Nanobody variants against bovine DIS3L

The target is DIS3-like exonuclease 1 (DIS3L) from Bos taurus: REDLRKTHLVFSIDPSGCEDVDDTLSVRALDNGNLELGVHIADVTHFVAPHSYIDIEARTRATTYYLADRRYDMLPAILSADVCSLLGGVDRYAVSVMWELDKTSYEIKKVWYGRTIIRSAYKLFYEAAQDLLDGNFSVVKDIPEFKDLDEKSRQAKLEELVWAIRKLTDIARHIRAKRDSCGALELEGVEVRIQLDEKKNIHDLIPKQPLEVHETVAECMILANHWVAKKIWESFPHQALLRRHPPPHQEFFSELRECAKAKGFFIDTRSNKALADSLDNANDPNDPIVNKLLRSMATQAMSNALYFSTGSCAEEEFHHYGLALDKYTHFTSPIRRYSDIIVHRLLMAAIS

The starting nanobody, numbered sequentially rather than by an antibody scheme, is: EVQLLESGGGEVQPGGSLRLSCAASGFTFSSHTISWYRQAPGKQREWVSRIGWGGSTYYAESVKGRFTISRDNAKNTLYLQMSSLRAEDTAVYYCARYEYRYRFDEYEYQDVWGQGTLVTVKP

Modelled complex:
Amino acid sequence: REDLRKTHLVFSIDPSGCEDVDDTLSVRALDNGNLELGVHIADVTHFVAPHSYIDIEARTRATTYYLADRRYDMLPAILSADVCSLLGGVDRYAVSVMWELDKTSYEIKKVWYGRTIIRSAYKLFYEAAQDLLDGNFSVVKDIPEFKDLDEKSRQAKLEELVWAIRKLTDIARHIRAKRDSCGALELEGVEVRIQLDEKKNIHDLIPKQPLEVHETVAECMILANHWVAKKIWESFPHQALLRRHPPPHQEFFSELRECAKAKGFFIDTRSNKALADSLDNANDPNDPIVNKLLRSMATQAMSNALYFSTGSCAEEEFHHYGLALDKYTHFTSPIRRYSDIIVHRLLMAAIS
Amino acid sequence: EVQLLESGGGEVQPGGSLRLSCAASGFTFSSHTISWYRQAPGKQREWVSRIGWGGSTYYAESVKGRFTISRDNAKNTLYLQMSSLRAEDTAVYYCARYEYRYRFDEYEYQDVWGQGTLVTVKP
Repeated sequence: REDLRKTHLVFSIDPSGCEDVDDTLSVRALDNGNLELGVHIADVTHFVAPHSYIDIEARTRATTYYLADRRYDMLPAILSADVCSLLGGVDRYAVSVMWELDKTSYEIKKVWYGRTIIRSAYKLFYEAAQDLLDGNFSVVKDIPEFKDLDEKSRQAKLEELVWAIRKLTDIARHIRAKRDSCGALELEGVEVRIQLDEKKNIHDLIPKQPLEVHETVAECMILANHWVAKKIWESFPHQALLRRHPPPHQEFFSELRECAKAKGFFIDTRSNKALADSLDNANDPNDPIVNKLLRSMATQAMSNALYFSTGSCAEEEFHHYGLALDKYTHFTSPIRRYSDIIVHRLLMAAIS
Repeated sequence: EVQLLESGGGEVQPGGSLRLSCAASGFTFSSHTISWYRQAPGKQREWVSRIGWGGSTYYAESVKGRFTISRDNAKNTLYLQMSSLRAEDTAVYYCARYEYRYRFDEYEYQDVWGQGTLVTVKP
């Protein structure tokens, strides 16, 4: 195990009150001037051996209830909320993916996979991390890790943390822009349509607005899932567990196209890039809810994503339509998804 | 809690009929597109049929003319009427809902699936 406790600023960003911390992040400048991005994931496989009693129960719950509700507790609480959880201020085992990035272009130069020891320095919630990103430092009083520091120490640590959050966000913007150029979709949940069906006044419609730091974290997780997918596929070309999102059948878009036409927009569904560009351009300056409605309808046109073994279909079928990635898997949530535990075991086998 | 629960599976002779049901709870059923999928032993899960929130219906080529999807929004229930059943229709049948969420690690597409109901077409 590589010990990161004294060399890396590791922290988590989650919803307020989260106790099942699957993922943490780090970013640092390297001696050669490049950047290192790190994603550090709960090492569930260290505590859950294959075919153990806990493993059999977790597999059964994931198989039986995974398809009904992803919030179903897969592991006993002492594992999910404590020994596997990457809680702040305690030493924890992790499975890490670390990339060396060019300091200017953010081009990935190297990737490293391995088991690590971490100590998360901050357990942040999204709103606090967003305030820090925006330069609103009144939130410092609400961050427990700053409570007992003198002003000089607090200021130094605050500057370090703010730099890390801003750098992660800059990297995430770059990664997202690259996926957007390949046709990554931005969609909306069904809440917008539910509010309209209830015939609410437009002024009463308050669609959920994501914080940018949500996307910062999401892009780091998507990158880890993508690179782990490539790594395990390279080692196990016919037996890797990946996740694909098939292109929707063209007829599934008919309701979206009809609604858009009624609002004066043409939605091109011939490719994910065409769809993404059409949605980005479907803006009514007099009615900002129209774009969100169209993105919600696009969600309803999507096919379901599927787990698969790489030996069961041709490589051109591996594509994840919504994310615009040629290979994808689930790696970053092993506390709550059994498929991620399988992927962790494959990754450990691939790097041994 | 979001749940989908399939029922109505069983054994049937070739050429026979079955009606599958999928009971939904924990979400606004009438606002969602819902699909049927099936998985035969040793095969990949495949799409069977879909009904949109506006009532539009769609079918895989292998089942067109033999299967009919419908929904009852008052009862939060999805149906699949299967007729002219063949041995190749033997599978576990799943209902599924699709949704996008800003939550946990991905901000990606969220699957909701039922546990499945087995349909066996005996030779």

Every structure and binding outcome here comes from computation, and nothing has been measured.

The first mutant combines His32Phe and Thr33Leu in CDR1, and predicted affinity decreases sharply. In the starting design, His32 rests against target Val190, and Thr33 makes a backbone hydrogen bond with target Gln300. With two hydrophobic replacements, the nanobody cannot be placed reliably, and neither edit can be blamed alone. The starting design remains the current lead.

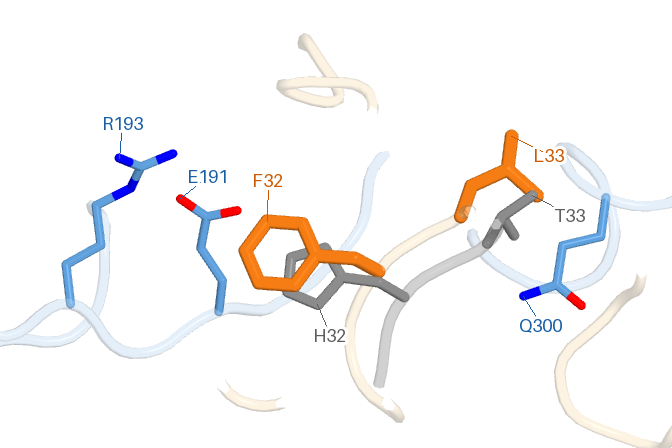
His32Phe and Thr33Leu near target Glu191, Arg193 and Gln300, with the old binder overlaid on the new pose (old side chains gray, new orange, target blue). Dashes in these pictures mark polar contacts in a single prediction; the text goes by what most predictions agree on, which may be fewer bonds.

With His32Tyr in CDR1 and Gly52His in CDR2, predicted affinity increases. Tyr32 keeps the contact with target Val190. Gly52 has no stable partner, whereas His52 reaches Glu255 on a target helix. That added packing may explain the gain, though the edits are not tested separately. Both enter the current lead.

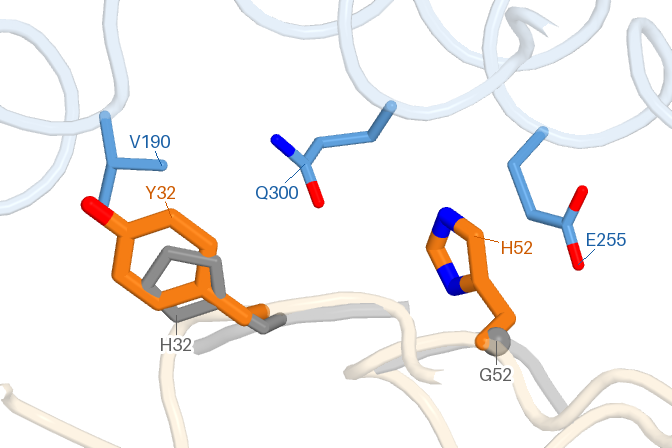
His32Tyr and Gly52His with target Val190, Glu255 and Gln300.

Pairing Tyr32His in CDR1 with Glu108Gln in CDR3 greatly decreases predicted affinity. In the current lead, Glu108 hydrogen-bonds to target His330 and forms a salt bridge with target Arg337, which neutral glutamine cannot do. The mutant has no dependable binding mode. Since the starting design tolerates His32 against target Val190, the lost charge is the likelier cause. Neither edit is kept.

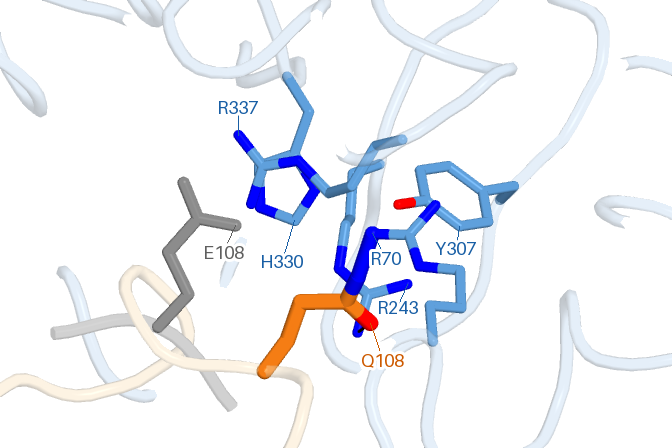
Overlay of Glu108Gln near target Arg243, His330 and Arg337.

The next mutant carries Arg103Ser and Phe104Gly in CDR3, and predicted affinity increases. The old side chains do little: Arg103 has no consistent contact, and Phe104 only grazes target His214. Now Ser103 brushes target Arg336, and Gly104 makes a backbone hydrogen bond with target Tyr126. Binder Tyr102 also engages Tyr126, and binder Asp105 meets target Asp23. Smaller residues may let the loop settle closer. Both edits are carried forward.

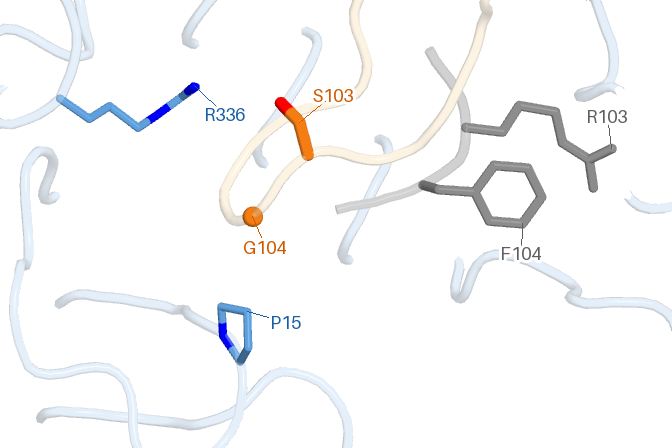
Overlay of Arg103Ser and Phe104Gly near target Pro15 and Arg336.

Ser103Arg and Asp111Ile, both in CDR3, bring a large decrease in predicted affinity. Isoleucine cannot reproduce the salt bridge between Asp111 and target Arg243, and Arg103 restores a positive charge where serine lies near target Arg336. Either could contribute to the lack of a convincing complex. The current lead stands.

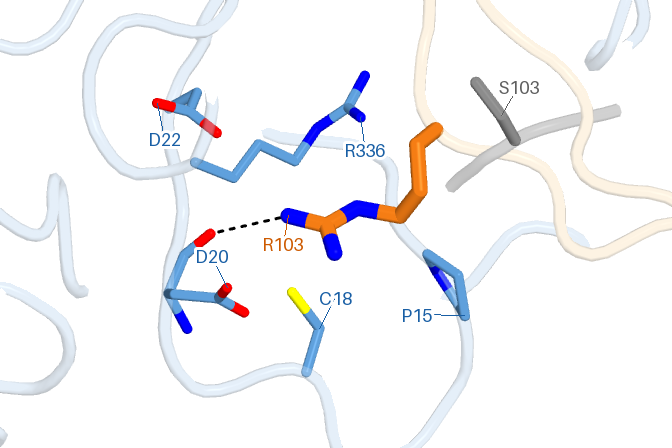
Ser103Arg with target Asp20, Asp22 and Arg336.

With Glu108Gly alone in CDR3, predicted affinity decreases steeply. Glu108 pairs with both target Arg336 and Arg337 in the current lead, and without it no reliable pose emerges. Glycine also loosens the backbone, but the earlier glutamine mutant is consistent with a need for negative charge here. Glu108 stays.

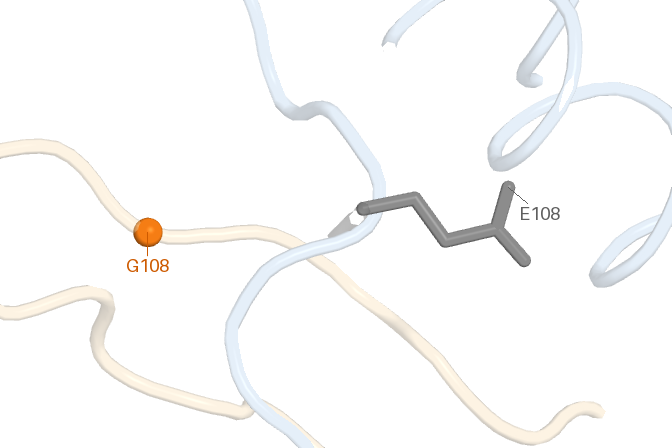
Overlay of Glu108Gly, with no target residue close enough to draw.

Combining Ser103Arg with Tyr109His in CDR3 strongly decreases predicted affinity. Ser103 only skims target Arg336, but Tyr109 lies against target Leu187, His320, Gly322 and Leu323 and hydrogen-bonds to the Gly322 backbone. A smaller ring may fill that site poorly, although the mutant's placement is too uncertain to tell and the two effects are entangled. Both edits are dropped.

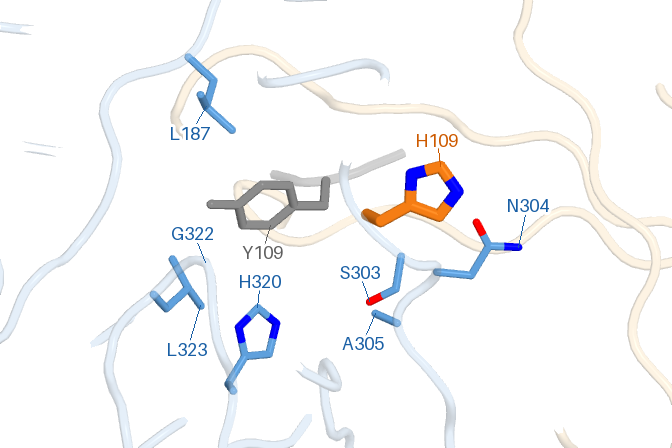
Tyr109His with target Leu187, His320, Gly322 and Leu323.

When Glu99Arg accompanies Ser103Arg in CDR3, predicted affinity decreases sharply. Glu99 accepts a hydrogen bond from the backbone of target Val190, a role arginine's side chain cannot fill, and the mutant finds no trustworthy pose. Extra positive charge may suit this arginine-rich surface badly. Ser103Arg is common to three poor mutants but appears alone in none, so its share is unknown. The current lead is unchanged.

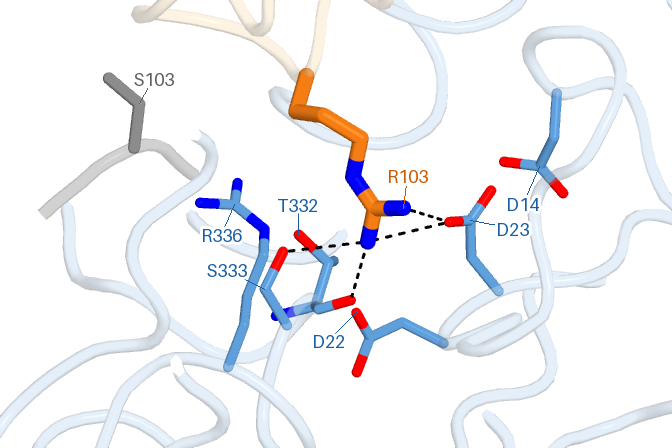
Overlay of Ser103Arg near target Asp22, Asp23, Ser333 and Arg336.

Thr33Leu by itself, in CDR1, decreases predicted affinity. Leucine still touches target Gln300 but loses the backbone hydrogen bond. Binder Ser31 also loses its bond to target Arg193, as do binder Ser56 and Tyr58 to target Glu255. New framework contacts with target Tyr72 and Leu67 do not compensate. The larger side chain probably nudges the nanobody out of position, and the edit is not kept.

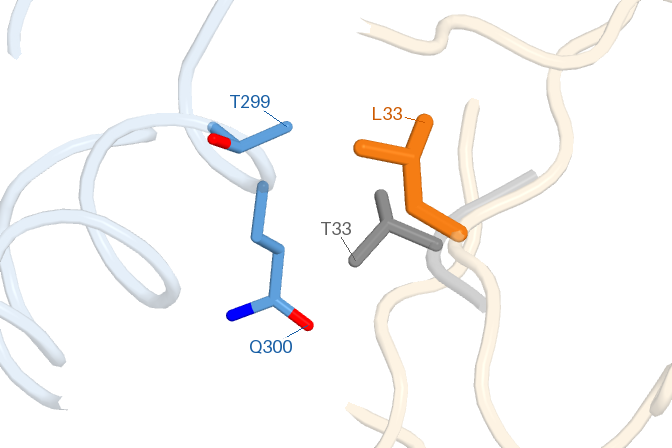
Thr33Leu with target Thr299 and Gln300.

Thr33Ala, at the same position, increases predicted affinity. Alanine gives up threonine's packing against target Gln300 but preserves the backbone hydrogen bond. Binder His52 gains contact with target Phe252 and a hydrogen bond to target Glu255, which binder Trp53 now touches too. In exchange, binder Ser56 and Tyr58 lose their bonds to Glu255, and binder Tyr102 its bond to target Tyr126. The order of alanine, threonine, then leucine suggests that less bulk lets CDR2 seat better. Ala33 joins the current lead.

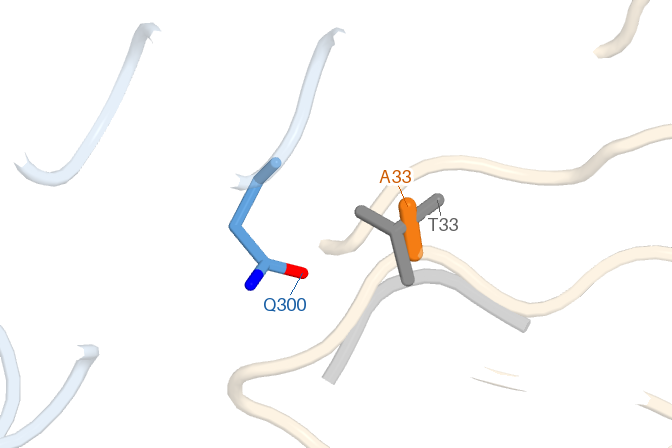
Thr33Ala with target Gln300.

For Ser31Gln in CDR1 with Glu99Tyr in CDR3, predicted affinity decreases greatly. Ser31 makes a backbone hydrogen bond with target Arg193 and sits against target Ile194. Glu99 bonds to the backbone of target Val190, despite the like charge of nearby target Glu191. Tyrosine would remove that repulsion, yet no credible complex forms. Added bulk at either position may be responsible, and both edits are discarded.

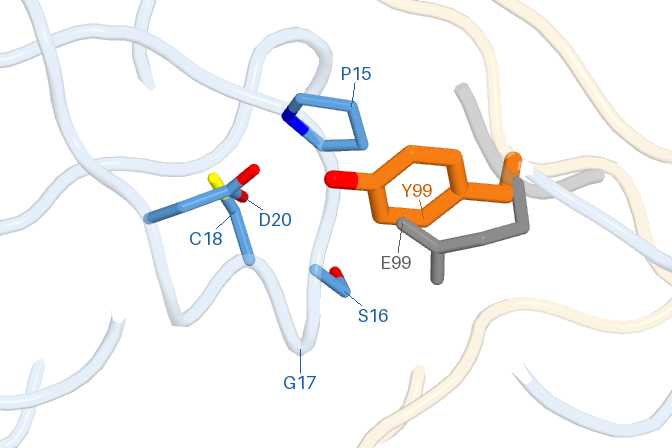
Overlay of Glu99Tyr near target Pro15, Ser16, Cys18 and Asp20.

Asp111Tyr in CDR3 produces a large decrease in predicted affinity. Asp111 has a salt bridge to target Arg243 and a hydrogen bond to target Asn304. The mutant docks differently, with Tyr111 meeting target Arg176 and Leu187 instead. Together with the isoleucine mutant, this suggests that a small acidic residue anchors the pose. Asp111 is retained.

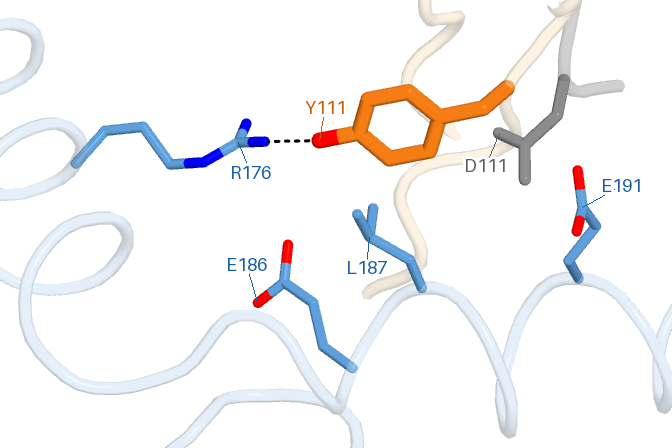
Overlay of Asp111Tyr near target Arg176, Glu186, Leu187 and Glu191.

With Tyr109His alone in CDR3, predicted affinity decreases steeply. Tyr109 leans on target His320 in the current lead. His109 instead hydrogen-bonds to target Met302, Ser303 and Asn304, but in a different pose, so these bonds are not simply additions to the old interface. The contacts do not explain why the nanobody moves. The edit is set aside.

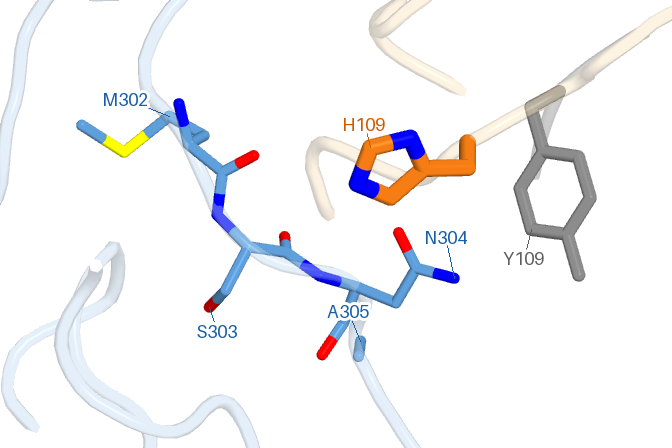
Overlay of Tyr109His near target Met302, Ser303, Asn304 and Ala305.

With Tyr109Glu at that position, predicted affinity increases slightly. Glutamate forms a salt bridge with target Arg243, hydrogen-bonds to target His320 and touches target Ala305. Binder Glu108 switches from target Arg243 to Arg337, binder Tyr98 gains contact with target His245, and binder Asp111 loses its bond to target Asn304. A negative charge, which neither tyrosine nor histidine supplies, plausibly suits this basic patch, while the trade-offs may keep the gain small. The edit is kept.

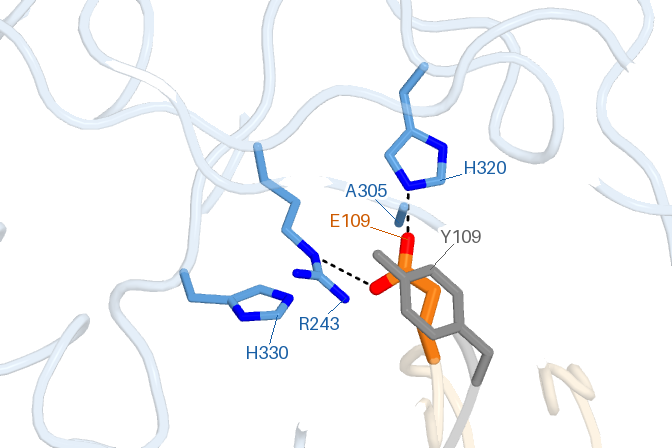
Tyr109Glu with target Arg243, Ala305, His320 and His330.

This mutant ranks best in the series, carrying His32Tyr, Thr33Ala, Gly52His, Arg103Ser, Phe104Gly and Tyr109Glu. Its interface is modelled with confidence, and its predicted affinity is far above that of the starting design. Its sequence is: EVQLLESGGGEVQPGGSLRLSCAASGFTFSSYAISWYRQAPGKQREWVSRIHWGGSTYYAESVKGRFTISRDNAKNTLYLQMSSLRAEDTAVYYCARYEYRYSGDEYEEQDVWGQGTLVTVKP

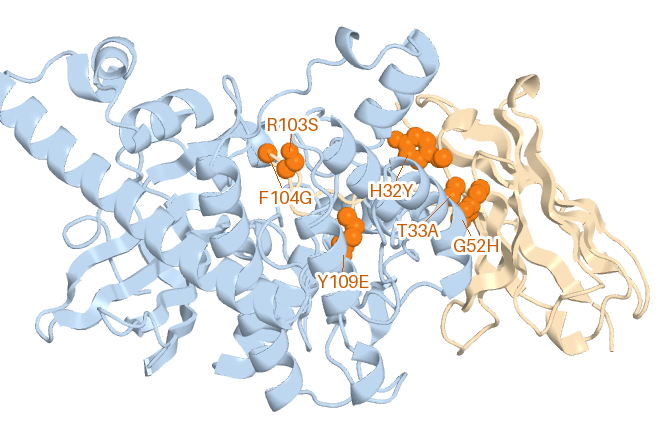
The final complex, with the target pale blue, the binder pale orange and side chains that differ from the start as orange spheres.

Against this target, the predictions favor an acidic stretch in CDR3: Glu108 facing target Arg336 and Arg337, Asp111 facing target Arg243 and, by a small margin, Glu109 joining it. They favor a small residue at binder position 33 that preserves the backbone bond to target Gln300. Small residues at binder positions 103 and 104 are supported as a pair, as are Tyr32 and His52, which meet target Val190 and Glu255 respectively.

Unedited aromatic residues carry much of the remaining modelled interface. Binder Tyr37, Tyr98 and Trp113 surround target Asn304, binder Trp47 and Tyr58 cover target Phe252, and binder Tyr102 and Tyr107 lie along the target helix containing Ala218. The predictions argue against removing the acids at binder positions 108 and 111, and against leucine at 33 or histidine at 109. Larger residues at 31, 99 and 103 also warrant caution, though that evidence comes only from paired edits.